The target was a bacterial dehydratase. Its site was a largely helical surface with adjoining loops, where acidic side chains lay among small hydrophobic patches.

Target sequence: MTPRGIEVVEIGQTATYARTVTEADVDLFAELSGDDHPQHVDEAYSRGTRFGERIAHGALLVAYMSASSTRWVQRWLTGRTSQSTVSYGYDRVRFIRPVRFGDTVEVTHAVDEIDAGADRFVAAVTVTNQDGIVVAAARHVMKFV

Starting antibody Fv: VH: QVQLQESGPGLVAPSQSLSITCTVSGFSLILHRINWVRQPPGKGLEWLGMIKLLGNTNYNSALKSRLSISKDNSKSQVFLKMNSLHTDDTARYYCARFSSSRDHYWGQGTTLTVSS VL: DIVLTQSPASLSASVGETVTITCRASGNIYGALAWYQQKQGKSPQLLVYSASKLADGVPSRFSGSGSGTQYSLKINSLQPEDFGSYYCQHYSYYSSTFGGGTKLEIK

Here is the predicted structure of the unmutated complex.
Amino acid sequence: MTPRGIEVVEIGQTATYARTVTEADVDLFAELSGDDHPQHVDEAYSRGTRFGERIAHGALLVAYMSASSTRWVQRWLTGRTSQSTVSYGYDRVRFIRPVRFGDTVEVTHAVDEIDAGADRFVAAVTVTNQDGIVVAAARHVMKFV
Amino acid sequence: QVQLQESGPGLVAPSQSLSITCTVSGFSLILHRINWVRQPPGKGLEWLGMIKLLGNTNYNSALKSRLSISKDNSKSQVFLKMNSLHTDDTARYYCARFSSSRDHYWGQGTTLTVSS
Amino acid sequence: DIVLTQSPASLSASVGETVTITCRASGNIYGALAWYQQKQGKSPQLLVYSASKLADGVPSRFSGSGSGTQYSLKINSLQPEDFGSYYCQHYSYYSSTFGGGTKLEIK
């Protein structure tokens, strides 16, 4: 009997994704998404705000969370099950600290809940900067189909 | 080394179309916006428009009905097209890369004369 | 759209004098102002960015200042090579605009 894909999933299975955030990354995301708020794209405007400079979009960090889930699937599911997963969404997304140009962020995607009866699992997703400070967090709900 | 170089037709008759090419080197067009600026003889600088990283454009509102900016990232070229030329369009045309900091780079410019 | 009003349009001064060129923006530009020098037949050359920061290789006799809507370029102790035209520029993600220019003639 072929095991269900959910049976491959274990609490603590982790993958990471790291990115050094650049001005070009933020400019590209603004153009792609249409989110061209001056706090993200206008240096002079941003200098006058409490942040003092341009900052990355919170949504860009969620895109990096999505990238980390792809690395998680590659690491833990590829070659171990024929079933696919879909994202059921990100719960409790929090943007805790600003991310600035030159910051290196690391996304850690770690399974911390499994509901085998529902073919679902939840990963704790944490984004930390180069100083080990948490800058964003969410809970990623994934389901086998 | 960052360089921009314009090339164009030099002389064009009224009512025809202008096409000017900006060839860039030392940087990638997927990472930097390119602006077009013109300067009529003895007059000031007039911004025409820009093309952004993914190919979206912004234009000087007074001229936008006649302007089109496009690019070919693989050839490192940016194109300015202007339709329905008038003698008032006689100017030196520049391509330029601007930033919020010290990284401002201009081509040498190319002169367009619109004359019968 | 931001409009820059530059004054004076022309200026004559002697070597050794101090001159000031002004640039007024139609709305707050948060210090996003550059100054250029242009010699006849040449491309504009950056002098000042971010309102007050000198570009590399620019002599210290040049200085920029201002905030909000009011900006200035000051040239102390004019030299013969300072003759030419000067432009202020506001550049943003959305657009760019230039002041009308100041022609500086050395007596």
């Amino acid at each position: 009997m072929t095991p269900r894909g959910i049976e491959v999933v274990e609490i603590g299975q982790t993958a990471t994704y790291a990115r050094t955030v650049t001005e070009a990354d933020v400019d590209l995301f603004a153009e792609l998404s249409g989110d061209d708020h001056p706090q993200h794209v206008d240096e002079a405007y941003s200098r006058g705000t409490r942040f003092g400079e341009r900052i990355a979009h919170g949504a860009l960090l969620v895109a990096y969370m999505s990238a980390s889930s792809t690395r998680w699937v590659q690491r833990w599911l590829t070659g171990r099950t024929s079933q696919s997963t879909v994202s059921y969404g990100y719960d409790r997304v929090r943007f805790i600290r600003p991310v600035r140009f030159g910051d290196t962020v690391e996304v850690t995607h770690a399974v911390d809940e499994i509901d085998a009866g529902a073919d679902r699992f939840v990963a704790a997703v944490t984004v930390t900067n180069q100083d080990g400070i948490v800058v964003a967090a969410a809970r990623h709900v994934m389901k086998f189909v | 080394q960052v360089q921009l170089q314009e090339s164009g037709p030099g002389l064009v008759a009224p009512s025809q179309s202008l096409s000017i090419t900006c060839t860039v080197s030392g940087f990638s067009l997927i990472l930097h916006r390119i602006n077009w600026v013109r300067q009529p003889p003895g007059k000031g600088l007039e911004w025409l428009g820009m093309i952004k990283l993914l190919g979206n454009t912004n234009y000087n509102s007074a001229l936008k009905s006649r302007l089109s900016i496009s690019k070919d990232n693989s050839k490192s070229q940016v194109f300015l097209k202007m339709n329905s030329l008038h003698t008032d369009d006689t100017a030196r045309y520049y391509c330029a890369r601007f930033s919020s900091s010290r990284d401002h780079y201009w081509g040498q410019g190319t002169t367009l004369t619109v004359s019968s | 759209d931001i409009v820059l009003t530059q004054s004076p349009a022309s200026l004559s001064a002697s070597v050794g004098e101090t001159v000031t060129i002004t640039c007024r923006a139609s709305g707050n530009i948060y210090g996003a102002l550059a100054w250029y020098q242009q010699k006849q037949g040449k491309s504009p050359q950056l002098l000042v960015y971010s309102a007050s920061k000198l570009a590399d290789g620019v002599p210290s006799r040049f200085s920029g200042s201002g905030s909000g809507t009011q900006y200035s370029l000051k040239i102390n102790s004019l030299q013969p090579e300072d003759f030419g035209s000067y432009y202020c520029q506001h550049y943003s993600y959305y657009s760019s605009t230039f002041g009308g220019g100041t022609k500086l003639e050395i007596k």

All structures and binding outcomes here were computed rather than measured. Numbering is sequential along each chain; antibody residues carry VH or VL, and unlabelled residues are the target's.

At the start, CDR-H2 gathered around Glu31, with VH Leu53 and VH Leu54 against the neighbouring leucines, while VH Arg33 formed a salt bridge with Asp27. CDR-L1 lay over Ala44, and CDR-L3 over Asp36 and Val41.

The first mutant combined VH Ser101Arg in CDR-H3 with VL Ala32Val in CDR-L1, and predicted affinity rose. The serine had lacked a steady partner, whereas the arginine bridged to Glu23 and Glu43. The alanine had only grazed Ala44, but valine lay against Glu43, Ala44 and Arg47. Charge pairing, fuller packing or both could have helped, and the pair became the current lead.

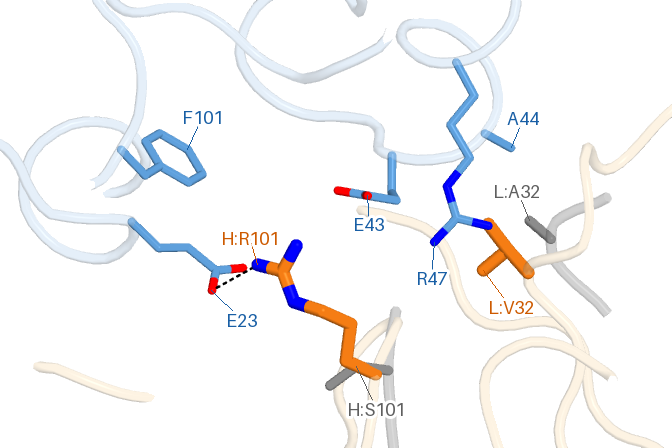
VL Ala32Val and VH Ser101Arg near Glu23, Glu43, Ala44 and Arg47, with old side chains gray, new ones orange and target residues blue. In every panel, a dashed line is a polar contact in that particular model; the discussion ignores those that don't recur across predictions.

With VH Arg101Ile and, in CDR-L3, VL Tyr94Phe, predicted affinity held about level. Isoleucine traded both salt bridges for packing against Glu43, and phenylalanine lost the tyrosine's hydrogen bond to the Asp36 backbone. These polar contacts seemed replaceable here, but neither change was kept.

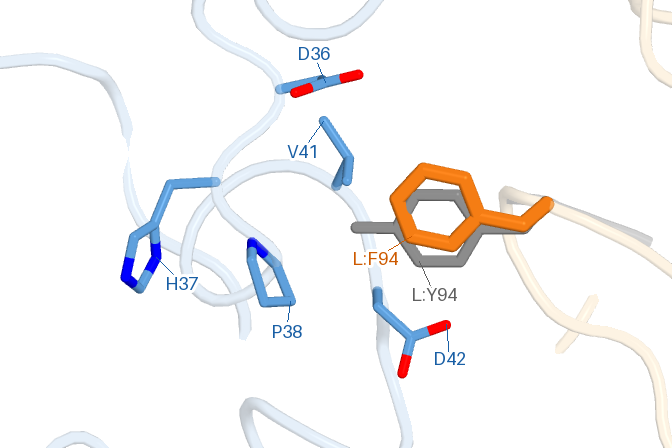
VL Tyr94Phe beside Asp36, Val41 and Asp42.

Predicted affinity fell with VL Tyr30His in CDR-L1 and VL Tyr93Arg in CDR-L3. Histidine preserved the contacts with Ala44, Arg47 and Gly48. Arginine stayed against Asp36 and Val41, adding a salt bridge and a hydrogen bond to Asp36. However, hydrogen bonds from VH Gly55 to Glu31 and VL Tyr94 to Asp36 disappeared, perhaps outweighing those gains.

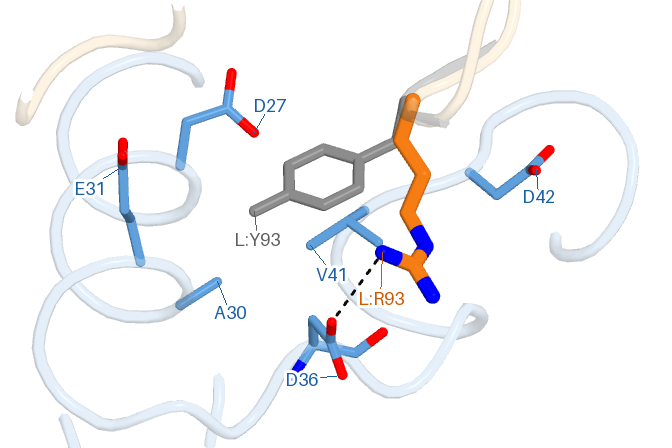
VL Tyr93Arg among Asp27, Glu31, Asp36 and Val41.

Pairing VH Leu31Ile in CDR-H1 with VL Tyr30Asn made predicted affinity rise. Isoleucine settled against Ala24, which leucine had scarcely reached. Asparagine gave up the tyrosine's contact with Gly48 but held Ala44 and Arg47, adding a hydrogen bond to the Ala44 backbone. Either adjustment might have improved the fit, and both entered the current lead.

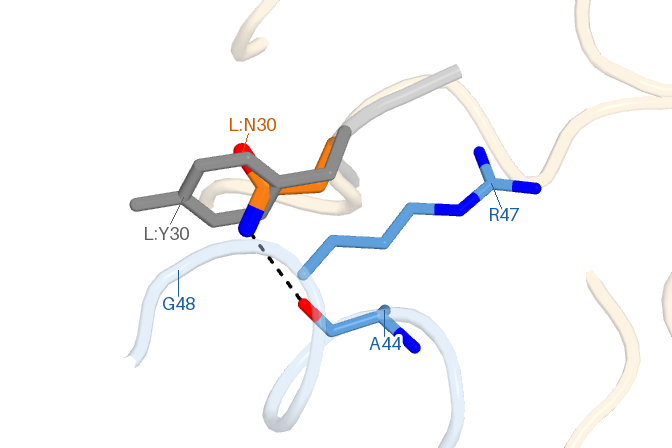
VL Tyr30Asn with Ala44, Arg47 and Gly48.

VH Arg101Pro came alone, and predicted affinity fell. Proline still touched Glu43 but could not form the salt bridge, and neighbouring VH Ser100 lost its hold on that glutamate. Relieving the arginine's proximity to the positive Arg47 apparently did not compensate. Since isoleucine had been tolerated earlier, proline's backbone constraint may have mattered too.

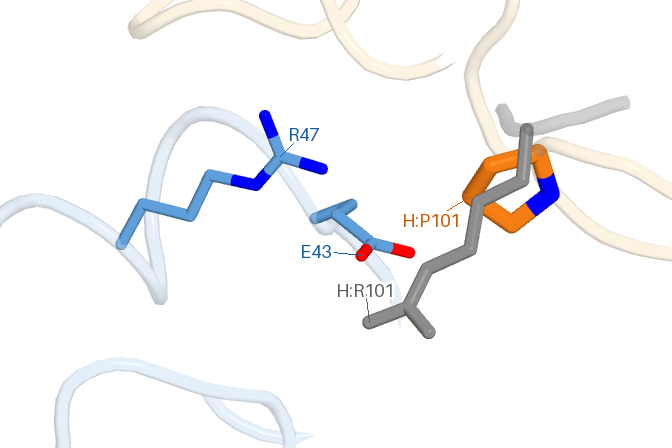
VH Arg101Pro near Glu43 and Arg47.

For VL Tyr93Trp, predicted affinity rose. Tyrosine had covered Asp36 and Val41; the larger indole also reached Asp27, Ala30 and Glu31. That broader packing probably explained the gain, despite lost hydrogen bonds from VH Ser100 and VL Tyr94. The tryptophan was carried forward.

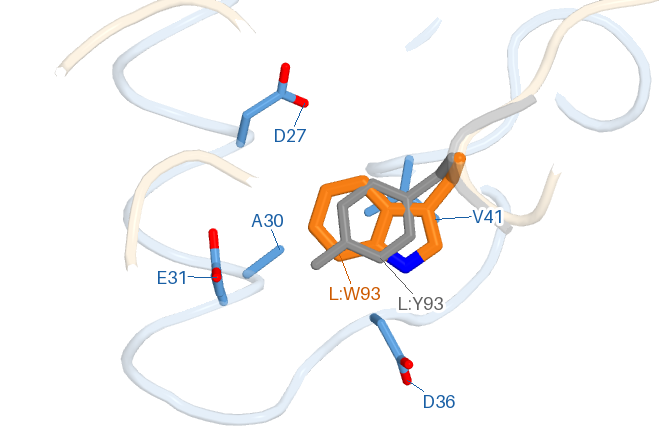
VL Tyr93Trp among Asp27, Ala30, Glu31, Asp36 and Val41.

The next mutant carried VH Arg101Asn and VL Trp93Asn, and predicted affinity fell sharply. VH Asn101 found no stable contact in place of the Glu43 salt bridge, while VL Asn93 retained only Val41 from the tryptophan's footprint. Both side chains were probably too short, though their effects could not be separated.

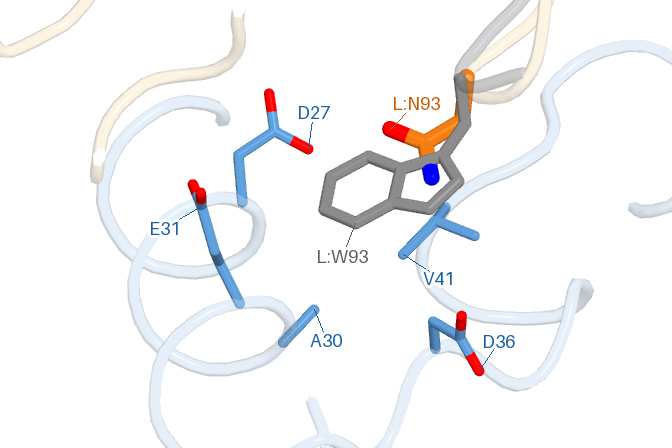
VL Trp93Asn with Asp27, Ala30, Glu31, Asp36 and Val41.

A steep fall in predicted affinity followed VH Asn56Asp in CDR-H2. Aspartate kept the backbone hydrogen bond and packing with Glu31, but lost the amide's hydrogen bond and set a negative charge beside the glutamate. With shape nearly unchanged, repulsion was the likely cause.

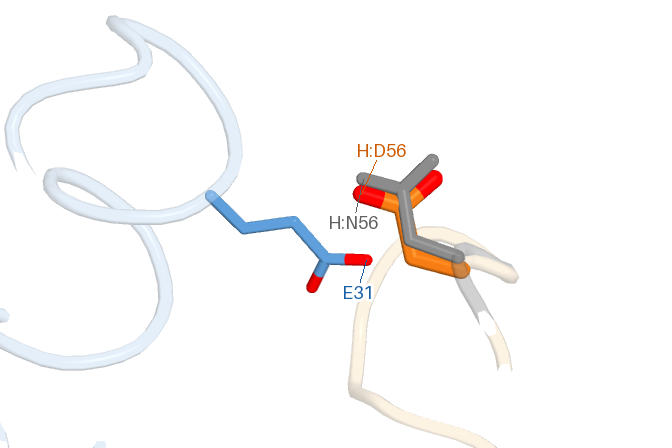
VH Asn56Asp beside Glu31.

In the same loop, VH Leu54Tyr made predicted affinity fall a long way. Leucine had nestled against Leu28, Glu31 and Leu32 while its backbone bonded to Glu31. Tyrosine lost Leu28 and that bond, and VH Asn56 lost its side-chain bond too. The ring seemed a poor fit for this stretch of helix.

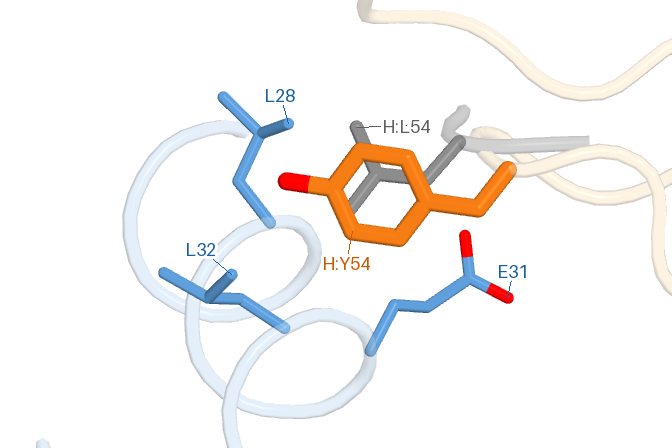
VH Leu54Tyr near Leu28, Glu31 and Leu32.

When VH Leu54Asn was combined with VL Tyr94Leu, predicted affinity fell heavily. Asparagine kept the backbone bond to Glu31 but none of the packing, and VL Leu94 lost the tyrosine's contact with Asp42. VH Arg33 also switched from Asp27 to Glu31. Uncovering the target's leucines plausibly contributed.

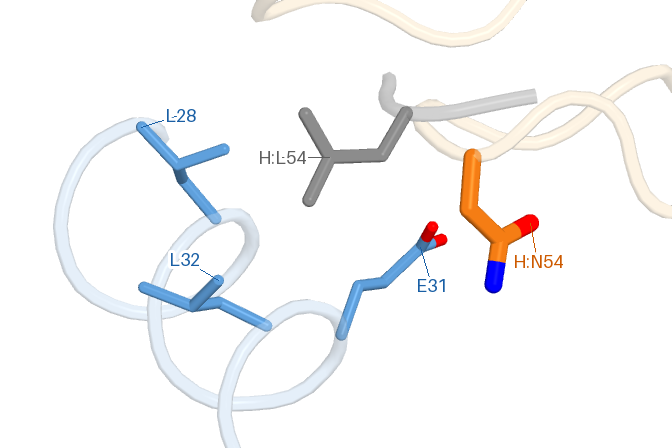
VH Leu54Asn with Leu28, Glu31 and Leu32.

With VH Leu53Phe in CDR-H2 and VL Gly31Glu in CDR-L1, predicted affinity fell. Phenylalanine extended the packing from Leu28 to Ala24 and Asp27, but VH Ile31 lost Ala24. The glutamate kept glycine's backbone bond to Arg47 without gaining a salt bridge, so it may simply have brought unpaired negative charge to an acidic surface.

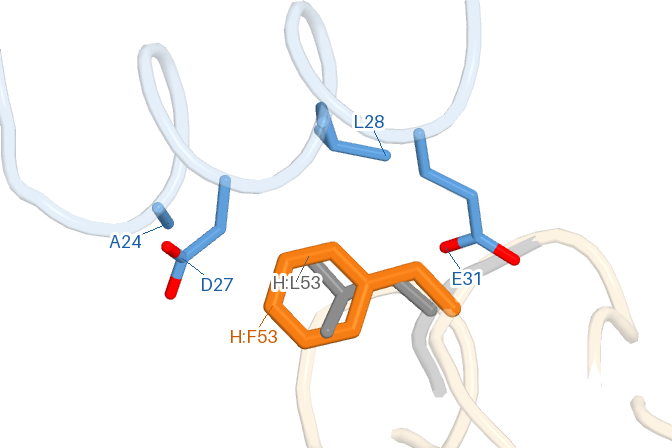
VH Leu53Phe among Ala24, Asp27, Leu28 and Glu31.

VH Leu53Thr together with VL Trp93His brought a large fall in predicted affinity. Threonine held the backbone bond to Glu31 but let go of Leu28, and histidine reached only Val41. The salt bridge from VH Arg33 to Asp27 also went. New polar contacts from CDR-H3 apparently could not make up the losses.

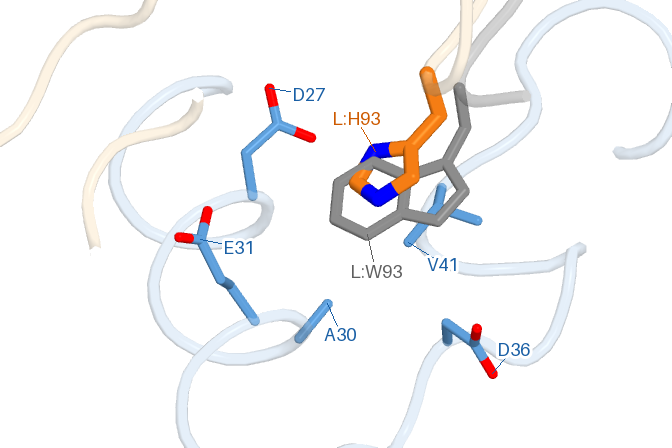
VL Trp93His near Asp27, Ala30, Glu31, Asp36 and Val41.

Predicted affinity was essentially unchanged by VH Asn56Phe with VL Ile29Leu in CDR-L1. Phenylalanine lost the side-chain hydrogen bond to Glu31 while preserving the backbone bond and packing; either VL residue merely brushed Ala44. This suggested that aspartate's earlier penalty came mainly from charge. The current lead stood.

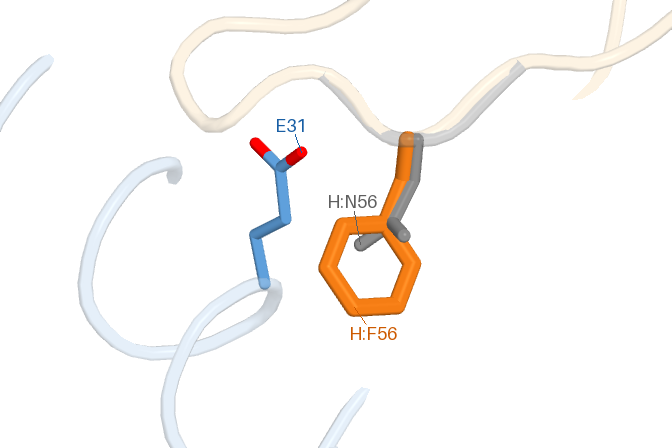
VH Asn56Phe beside Glu31.

After VH Leu54Pro, predicted affinity fell steeply. No reliable bound arrangement emerged, so there were no new contacts to interpret. Proline lacks a backbone NH and restricts loop shape, either of which could have disrupted the hold that leucine had around Glu31.

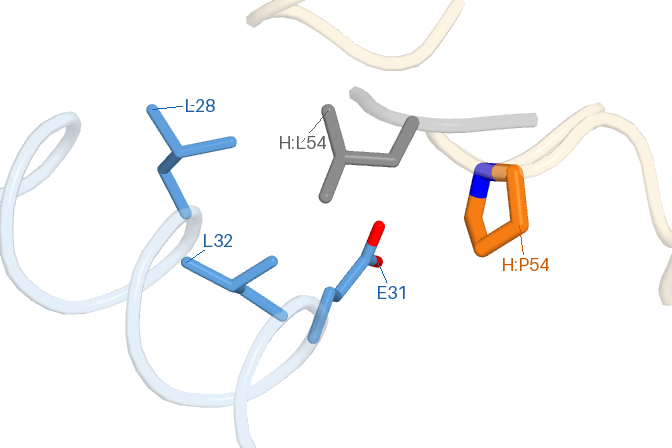
VH Leu54Pro with Leu28, Glu31 and Leu32.

The mutant bearing VH Gly55Glu in CDR-H2 and VL Tyr94Arg showed a fall in predicted affinity. Glycine's backbone bond to Glu31 vanished, as did that of VH Asn56 and the VH Arg33 salt bridge. The new arginine exchanged packing against Asp42 for a bridge to Asp36, seemingly too little to offset a disturbed CDR-H2.

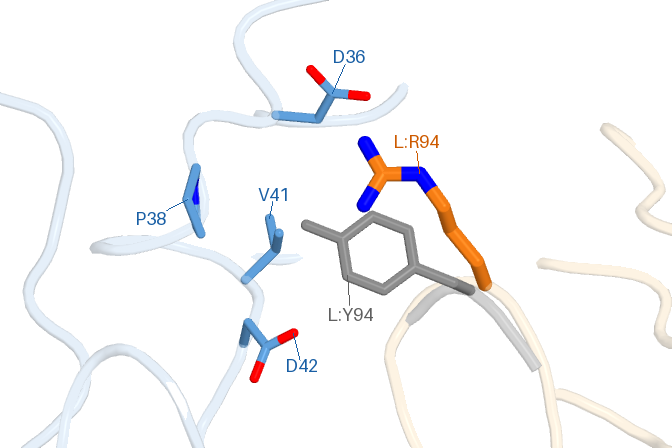
VL Tyr94Arg among Asp36, Pro38, Val41 and Asp42.

With the adjacent CDR-H1 replacements VH Ile30Leu and VH Ile31Lys, predicted affinity rose. The contacts did not explain it: leucine only skimmed Leu28 and lysine rested against Ala24, just as their predecessors had. Longer-range attraction between lysine and the acidic site was one possibility. Both joined the current lead.

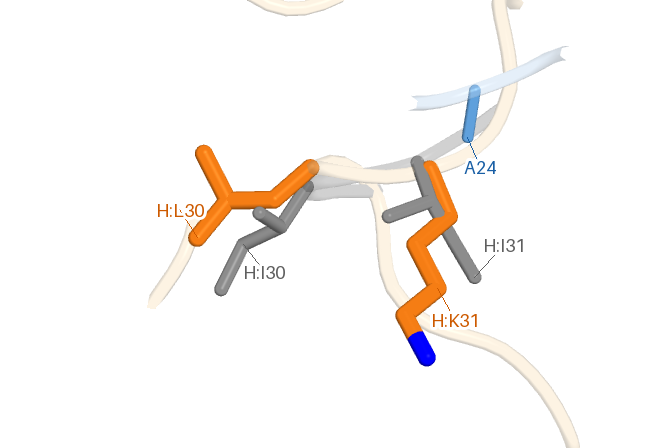
VH Ile31Lys and VH Ile30Leu near Ala24.

VH Asn56Thr with VL Ser96Ala in CDR-L3 left predicted affinity about where it was. Threonine, also a neutral hydrogen-bond donor, reproduced asparagine's contacts with Glu31, and neither VL residue steadily engaged the target. These replacements were not retained.

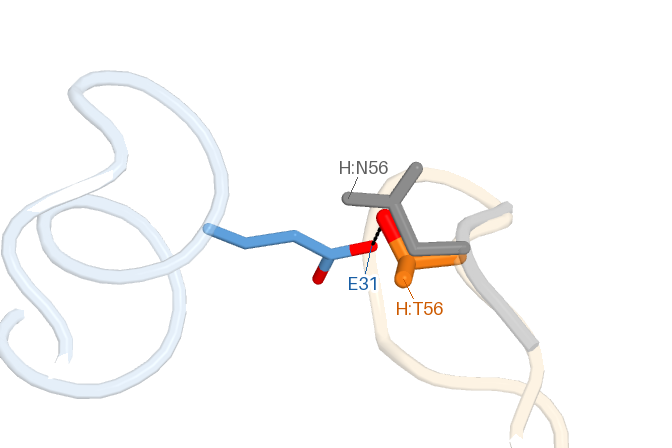
VH Asn56Thr beside Glu31.

The best design therefore carried VH Ile30Leu, VH Leu31Lys, VH Ser101Arg, VL Tyr30Asn, VL Ala32Val and VL Tyr93Trp. Its interface was confidently modelled, and its predicted affinity stood far above that of the start.

Final sequence: VH: QVQLQESGPGLVAPSQSLSITCTVSGFSLLKHRINWVRQPPGKGLEWLGMIKLLGNTNYNSALKSRLSISKDNSKSQVFLKMNSLHTDDTARYYCARFSSRRDHYWGQGTTLTVSS VL: DIVLTQSPASLSASVGETVTITCRASGNINGVLAWYQQKQGKSPQLLVYSASKLADGVPSRFSGSGSGTQYSLKINSLQPEDFGSYYCQHYSWYSSTFGGGTKLEIK

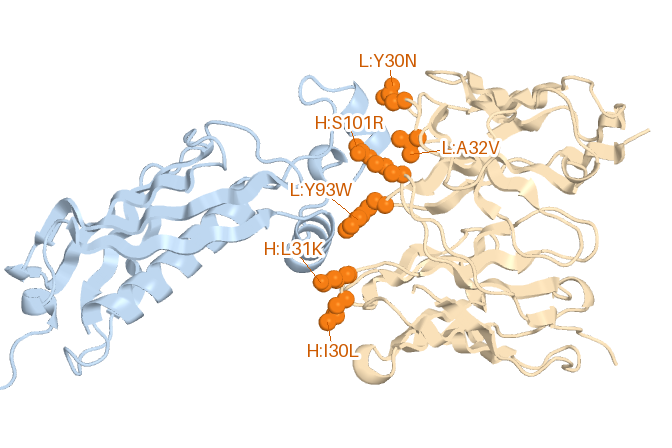
The final complex, with the target pale blue, the binder pale orange and side chains that differ from the start as orange spheres.

Overall, the predictions favored a CDR-H2 backbone wrapped around Glu31, with VH Leu53 and especially VH Leu54 covering the nearby leucines, glycine at VH 55 and a neutral residue at VH 56. They favored a broad aromatic at VL 93, where tryptophan gave the only gain traced to a single replacement. Around this core, the preferred design had VH Arg33 at Asp27, VH Arg101 at Glu43 and VH Lys31 over Ala24, with compact VL Asn30 and VL Val32 against Ala44 and Arg47. The predictions argued against negative charge beside Glu31, proline at VH 54 or VH 101 and tyrosine at VH 54. On the evidence of paired replacements, they also disfavored small polar residues at VH 53, VH 54 or VL 93, and new salt bridges gained at the expense of the backbone bonds to Glu31.